The starting design was a 124-residue nanobody directed at a NifU-family SUF system FeS assembly protein from Candidatus Pelagibacteraceae. All structures and binding effects described here were computed, and none was measured.

Target sequence: MSEIGIYQQTILEHSKNPLNFKSLKTCTHQANGNNPLCGDKVEIFTNIKNDINDEICFQGAGCAISIASASILTKVLNKKSVQDSKNILENFIKMVENKEFNFDLLNNEEKTLLMTFSELQKFPMRSKCATMSWSTFNAALNRDNYNTEAKV

Starting nanobody: QVQLQESGGGLVQAGGSLKLSCTASGLDDSIDTLGWFRQIARKKREFVASINLIFKTTNYLDSVKGRFIISRDDAKNTLYLQMNSLKPEDTAVYYCAASRAFDETDKPEVYAYWGQGTQVTVSS

The predicted pose of the binder on its target:
């Protein structure tokens, strides 16, 4: 199977069987995000203890790319510090936006998971599908909400 | 909105070749897959081939693998189906279709947009 075929398969797997797809009754940080142009919605829940993401969960509805991106977010940022999470999320967004990036804080499995979305650079609407959950997680850290419509 | 128009159909002898075109207008980023289907009168549309627009992965009906090639010219927003080694059983109306689906793209039910069709007739 080609590297590109592996990326598509990864998206399908995470969209059909998303990790940590649940809400938290109590959590320290939470945010809602939406993309009104395509109708994608996400809720991010995280329990931050001692500056570490102790547990990250999400709920959402939308395209396969948005669901897969949120699923992968919960896996990659699990047990990372808040500071490392900010570094990783900034570089993920840079990668999708075709900017200079690095994943120095990630192991090889985590890097491979994030590179799944590298082909989206040429597809602006799909890029927003991939970045929405990451921007929403950033908003959760600030106890705020995320809405891509505000840029229009 | 999304509009699809097929061309290139016609009459060809068995063993011959045809190349179908589908010009697309109004495609937005939400369309993930383009496909070709075919239909003999009063039968269900049969999947022929599909291509994912992001990853360029292709899928084919088993009976056309190695004979048909789906491709796309991104600059012209045109989908192609190169049909080689044609057989009489390939005779059908061929449809271009577009889908927001990432999976089950061999099923006509996941395609929201369809062209008008172009007739391909293969004589023995």
């Amino acid at each position: 199977m080609s590297e590109i075929g592996i990326y598509q398969q990864t998206i399908l797997e995470h969209s059909k069987n998303p990790l940590n797809f649940k809400s938290l009754k109590t959590c320290t940080h939470q945010a809602n995000g939406n993309n009104p142009l395509c109708g994608d919605k996400v809720e991010i829940f995280t329990n931050i203890k001692n500056d570490i993401n102790d547990e990250i969960c999400f709920q959402g509805a939308g395209c396969a790319i948005s669901i897969a991106s949120a699923s992968i977010l919960t896996k990659v940022l699990n047990k990372k510090s808040v500071q490392d999470s900010k570094n990783i999320l900034e570089n993920f967004i840079k990668m999708v936006e075709n900017k200079e990036f690095n994943f120095d804080l990630l192991n090889n499995e985590e890097k491979t998971l994030l590179m799944t979305f590298s082909e989206l650079q040429k597809f602006p609407m799909r890029s927003k599908c991939a970045t929405m959950s990451w921007s929403t997680f950033n908003a959760a850290l600030n106890r705020d909400n995320y809405n891509t419509e505000a840029k229009v | 909105q999304v509009q699809l128009q097929e061309s290139g159909g016609g009459l060809v002898q068995a063993g011959g070749s045809l190349k179908l075109s589908c010009t697309a207008s109004g495609l937005d980023d939400s369309i993930d897959t383009l496909g070709w289907f075919r239909q003999i009168a009063r039968k269900k549309r049969e999947f022929v081939a599909s291509i994912n627009l992001i990853f360029k992965t292709t899928n084919y009906l088993d009976s056309v693998k190695g004979r048909f090639i789906i491709s796309r010219d991104d600059a012209k927003n045109t989908l192609y189906l190169q049909m080689n080694s044609l057989k009489p059983e390939d005779t059908a109306v061929y449809y271009c279709a577009a889908s927001r689906a990432f999976d089950e793209t061999d099923k006509p039910e996941v395609y929201a947009y369809w062209g008008q069709g172009t007739q391909v007739t293969v004589s023995s």

Residues are numbered sequentially along each chain, without an antibody numbering scheme. All three CDR loops met a largely helical site. CDR1 lay against target M125 and R126, CDR2 reached from target I4, Y7, Q8 and I11 across to E119, L120, F123 and R126, and CDR3 covered target Q8, I11, L12, K16 and A64. Each mutant was made from, and compared with, the best design so far, called the template. All changes were in the nanobody.

## Mutant 1: I54L

I54 in CDR2 packed against target L120, F123 and R126. With leucine there, predicted binding was reduced, and the starting design remained the template. The mutant could not be placed confidently, so the shifted side-chain branch may have fitted these surroundings less well.

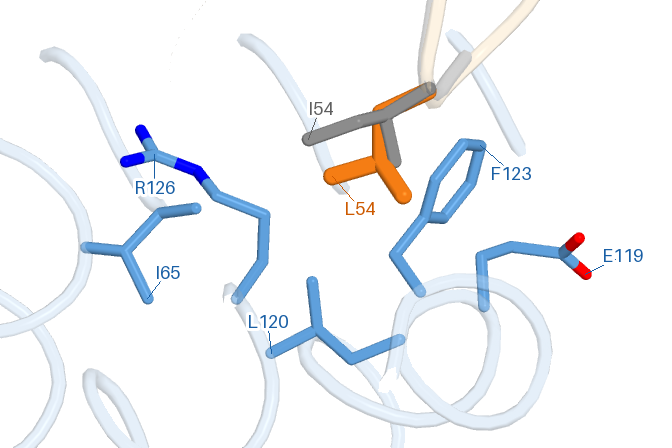
I54L near target E119, L120, F123 and R126, with the old side chain gray, the new one orange and target residues blue. Dashes in these pictures mark polar contacts in a single prediction; the text counts only contacts that most of the models share.

## Mutant 2: F102E

F102 in CDR3 rested on target Q8, I11, L12 and A64. Glutamate was computed to be strongly unfavorable. No reliable pose emerged, plausibly because a charge is costly to bury against a mostly nonpolar patch.

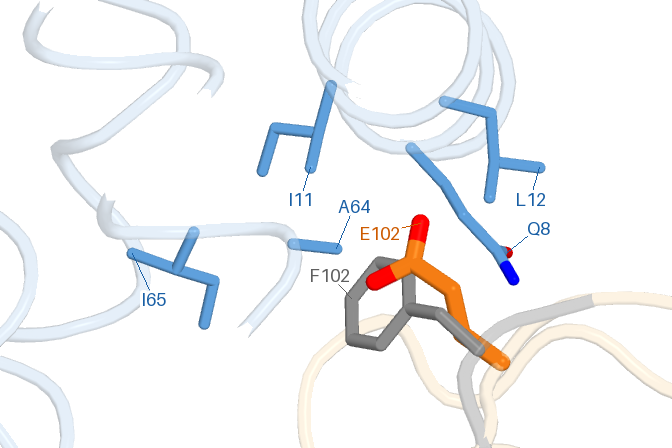
F102E, overlaid on the earlier pose, with target Q8, I11, L12 and A64.

## Mutant 3: D32L+F102M

D32 in CDR1 formed a salt bridge with target R126, and F102 covered the patch around target I11 and L12. Predicted binding improved, and this mutant became the template.

L32 packed against R126, while M102 kept Q8, I11 and L12 and exchanged A64 for I65. Elsewhere, binder L53 gained target F123, I54 gained E119, and the backbone of R100 hydrogen-bonded to R126. Nonpolar packing and a flexible methionine may have let the loops settle better, though neither change can be credited alone.

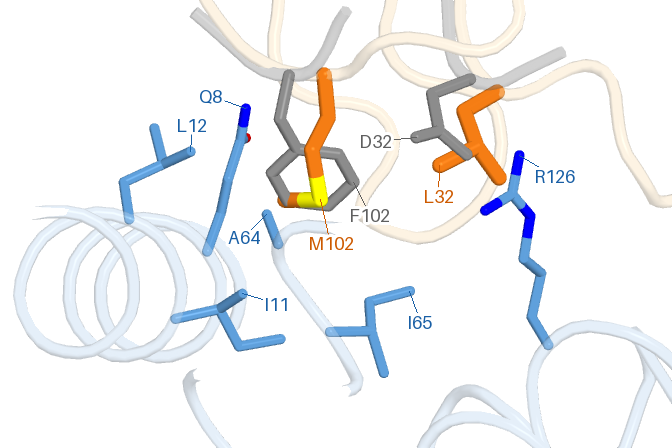
D32L+F102M with target Q8, I11, L12, A64, I65 and R126.

## Mutant 4: D29S+D103S

D29 in CDR1 lay along target F123, P124 and M125 and hydrogen-bonded to the M125 backbone. D103 in CDR3 touched target L12 and formed a salt bridge with K16. The paired serines greatly reduced predicted binding and left the pose uncertain. Losing either carboxylate could have been responsible.

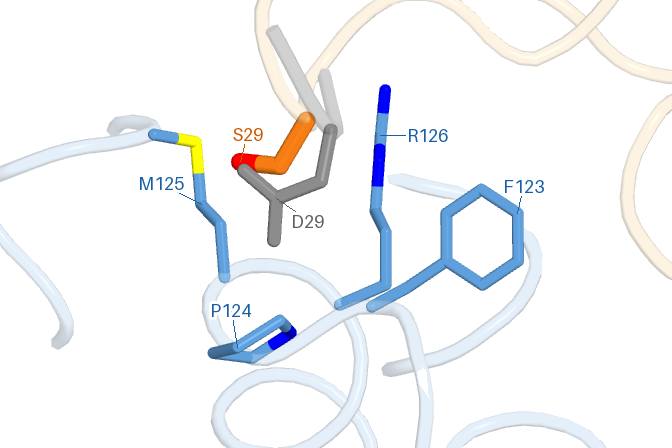
D29S, overlaid on the earlier pose, with target F123, P124, M125 and R126.

## Mutant 5: D103E

This change lengthened the acidic residue that met target L12 and K16. It was computed to be favorable, and E103 joined the template. The glutamate only grazed L12 and A64, and the salt bridge was gone. These contacts did not explain the gain, but suggested that pairing with K16 was dispensable.

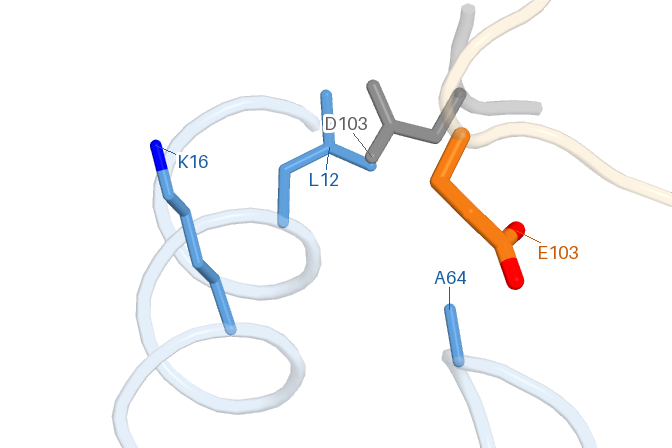
D103E with target L12, K16 and A64.

## Mutant 6: I31F+L32F

In CDR1, I31 had no consistent target contact, and L32 leaned on target R126. Predicted binding was sharply reduced with both phenylalanines in place.

F31 brushed R126, F32 packed on I65 and R126, and binder E103 gained L12 and a hydrogen bond to S15. However, the binder lost its contacts from L53 to F123, R100 to R126 and M102 to I65. The added bulk probably displaced the neighboring loops.

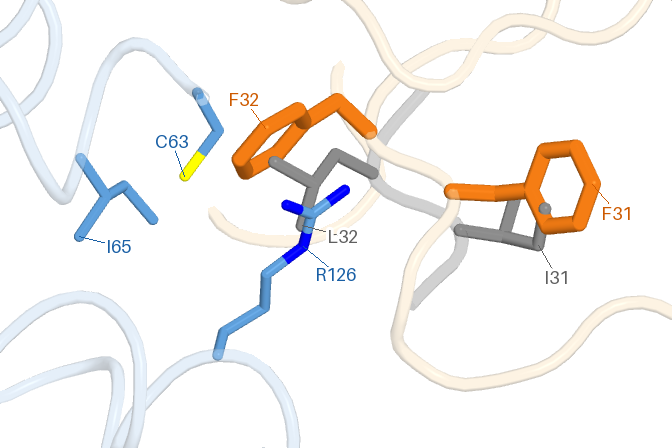
I31F+L32F with target C63, I65 and R126.

## Mutant 7: N52K

N52 in CDR2 sat against target Q8. Lysine proved highly unfavorable in the computation, which gave no dependable pose. A long, charged side chain may have been hard to accommodate there.

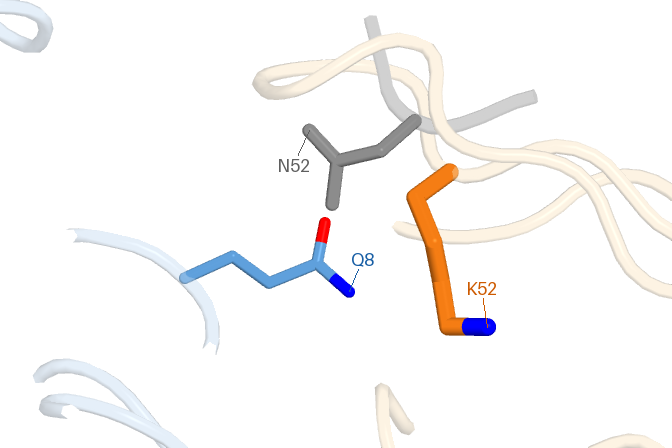
N52K beside target Q8.

## Mutant 8: M102Y+E103M

In CDR3, M102 packed on target Q8, I11, L12 and I65, while E103 skimmed L12 and A64. Together the changes greatly reduced predicted binding, and no convincing arrangement was found. Tyrosine's hydroxyl may have suited the nonpolar patch poorly, or the acid at 103 may have been needed.

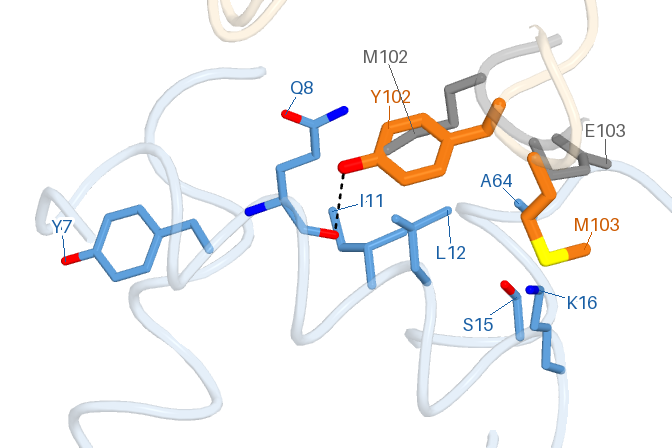
M102Y+E103M with target Q8, I11, L12, K16 and A64.

## Mutant 9: D29V+S30T

D29 touched target F123 and M125 and hydrogen-bonded to the M125 backbone, while the backbone of its CDR1 neighbor S30 bonded to target R126. The pair was computed to be very unfavorable, with an unresolved pose. Valine cannot make a side-chain hydrogen bond, and adjacent beta-branched residues could also have distorted the loop.

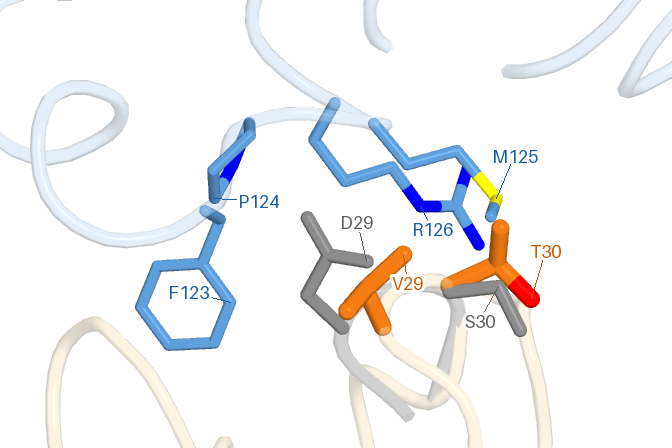
D29V+S30T, overlaid on the earlier pose, with target F123, P124, M125 and R126.

## Mutant 10: D29Y

Here D29, the partner of the target M125 backbone, was changed alone. Predicted binding was again heavily reduced, and the mutant had no trustworthy placement. Along with the serine and valine mutants, this suggested a need for a compact carboxylate, although only tyrosine isolated the position.

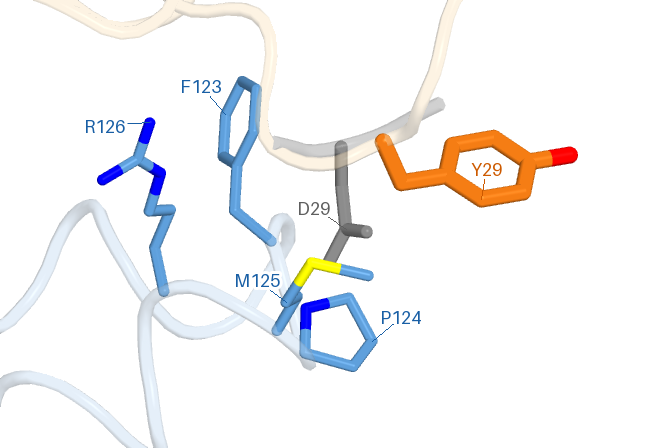
D29Y, overlaid on the earlier pose, with target F123, P124, M125 and R126.

## Mutant 11: L53W

L53 in CDR2 packed against target F123. Tryptophan reduced predicted binding. It made only glancing contact with F123, although binder M102 picked up target A64. The broad, rigid ring probably could not nestle against F123 as leucine had.

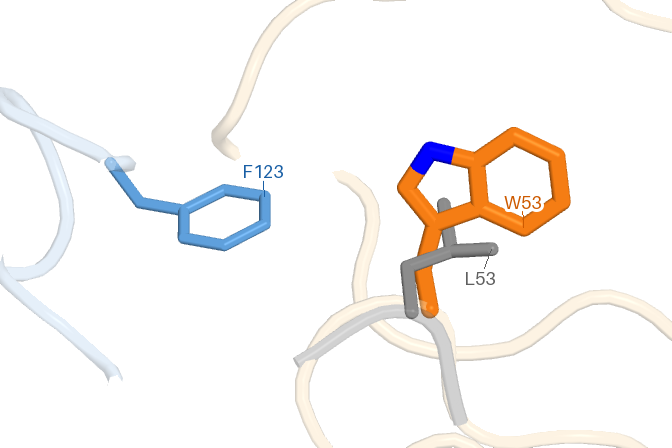
L53W beside target F123.

## Mutant 12: F55R

F55 in CDR2 lay among target I4, Y7, Q8, I11 and E119. Arginine was computed to be severely unfavorable and yielded no credible pose. Any attraction to E119 apparently could not make up for replacing a nonpolar ring with a charge.

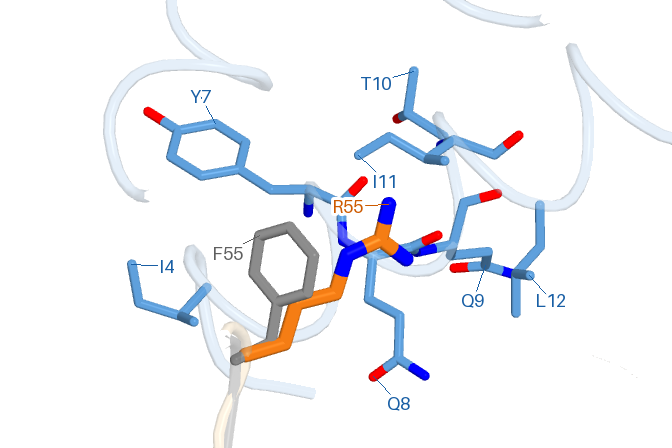
F55R, overlaid on the earlier pose, with target I4, Y7, Q8 and I11.

## Mutant 13: I54L

The first mutant's change was now made on a template carrying L32, M102 and E103, in which I54 touched target E119, L120 and F123. Predicted binding was improved, and L54 was carried forward.

Leucine kept the same partners, while binder L32 gained target F123 and M102 lost Q8. Since this change had been computed to be unfavorable in the starting design, its value evidently depended on the other changes, perhaps through packing shared with L32 around F123.

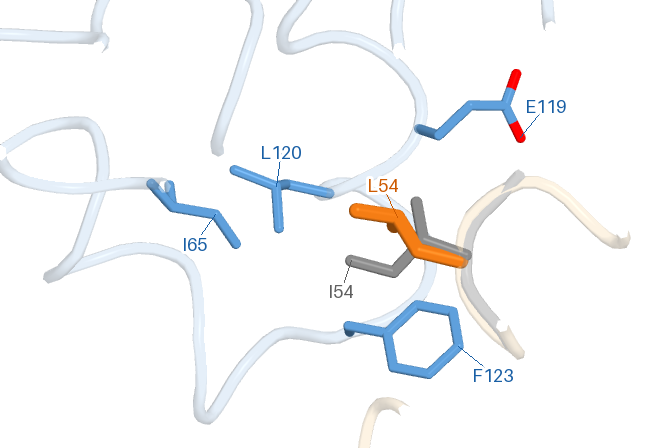
I54L with target I65, E119, L120 and F123.

## Mutant 14: L53G

L53 still rested on target F123. Removing its side chain greatly reduced predicted binding. Glycine scarcely reached F123 and may also have loosened CDR2. Taken with the tryptophan result, this pointed to a medium-sized nonpolar residue at 53.

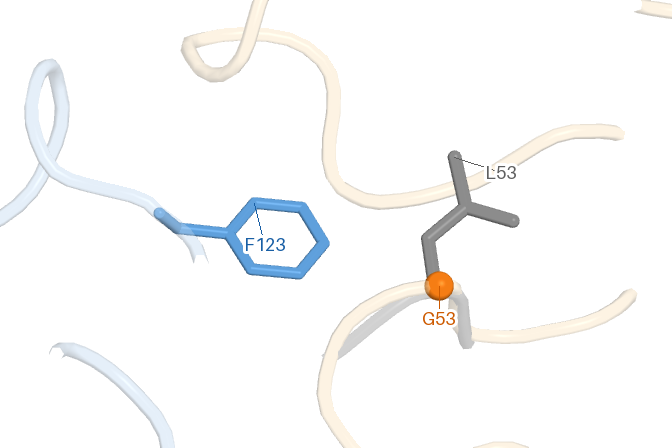
L53G beside target F123.

## Mutant 15: L32N+F55Y

L32 packed on target F123 and R126, and F55 on target I4, Y7, Q8, I11 and E119. The combination was computed to be markedly unfavorable, and its pose was indeterminate. Both changes put polar groups into nonpolar packing, so either could have caused the loss.

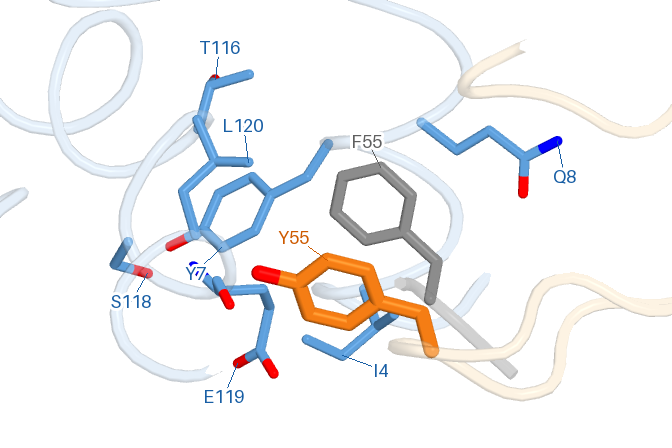
F55Y, overlaid on the earlier pose, with target I4, Y7, Q8 and E119.

## Mutant 16: D28E+R100S

D28 in CDR1 touched target M125, and R100 in CDR3 bonded through its backbone to target R126. Predicted binding was much reduced. S100 preserved that bond, but E28 had no lasting contact and binder D29 lost target P124. CDR1 may have been disturbed, though a role for the arginine side chain could not be excluded.

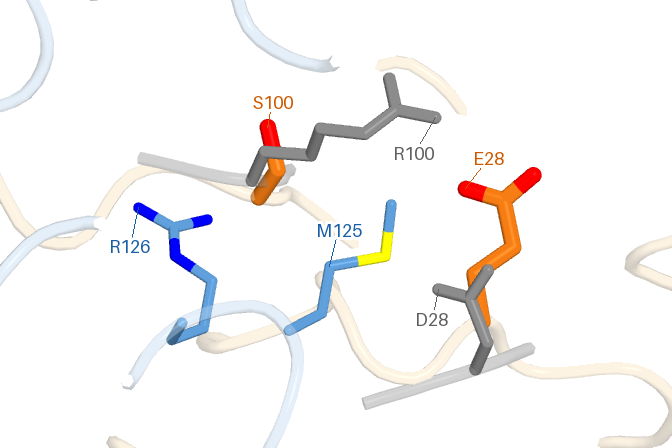
D28E+R100S with target M125 and R126.

## Mutant 17: F55T

This change put a small polar residue in place of the ring among target I4, Y7, Q8, I11 and E119. It was computed to be strongly unfavorable, with no settled pose. Threonine was probably too short to fill the space, and every replacement tried at 55 had added polarity.

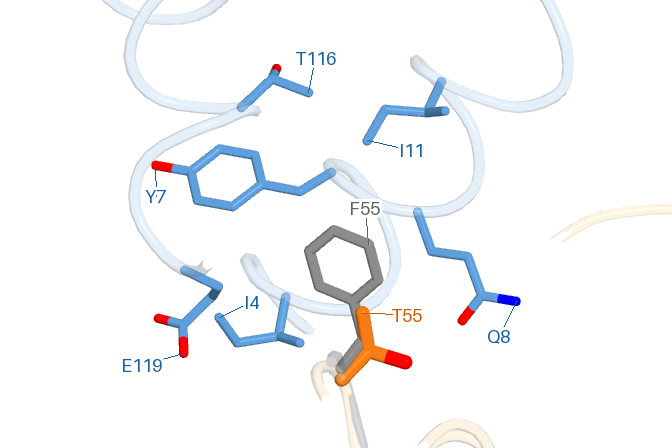
F55T, overlaid on the earlier pose, with target I4, Y7, Q8, I11 and E119.

## Mutant 18: N52T

By now N52 made only faint contact with target Q8. Threonine greatly reduced predicted binding and left the placement in doubt. So light a contact did not account for this. Because lysine had a similar effect, asparagine may have supported the shape of CDR2.

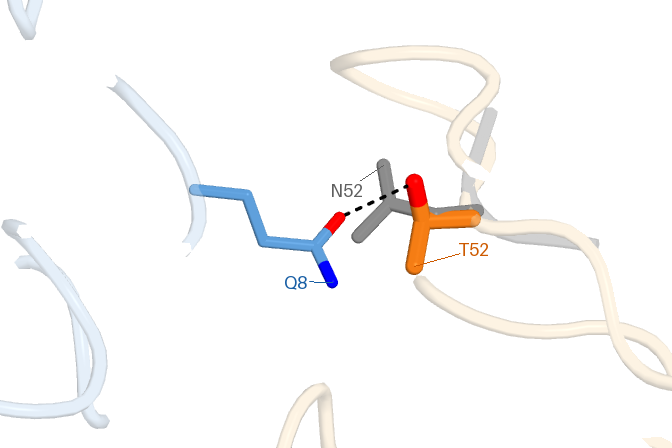
N52T beside target Q8.

## The overall best design

Mutant 13 was the best design, carrying D32L+I54L+F102M+D103E. Its predicted binding was greatly improved over the start, and its interface was modelled with confidence.

Final nanobody: QVQLQESGGGLVQAGGSLKLSCTASGLDDSILTLGWFRQIARKKREFVASINLLFKTTNYLDSVKGRFIISRDDAKNTLYLQMNSLKPEDTAVYYCAASRAMEETDKPEVYAYWGQGTQVTVSS

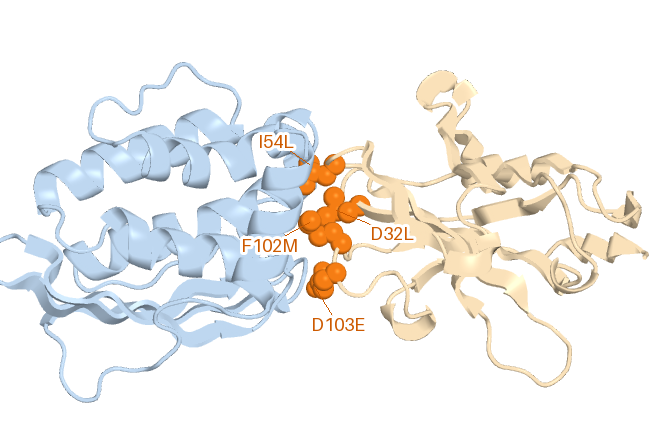
The final complex, with the target pale blue, the nanobody pale orange and the side chains that differ from the start as orange spheres.

## What the target wanted

The predictions favored nonpolar packing on two neighboring areas. Around target I4, Y7, I11, L12 and I65, they favored phenylalanine at binder 55 and methionine at 102. Around target F123, they favored leucines at 32, 53 and 54, with L54 helping only once the earlier changes were present. Support for L32 and M102 came jointly.

Polar contacts framed this packing. Binder D29 bonded to the target M125 backbone with D28 alongside, the backbones of S30 and R100 held target R126, and T57 bonded to Q8. Glutamate was preferred at 103 and, in the final model, bonded to the target A64 backbone. The original salt bridges to R126 and K16 appeared dispensable.

The predictions argued against charged or small polar residues at 55, an acid at 102, paired aromatic rings at 31 and 32, and either tryptophan or glycine at 53. They also favored keeping D29 and N52, even though N52 hardly met the target.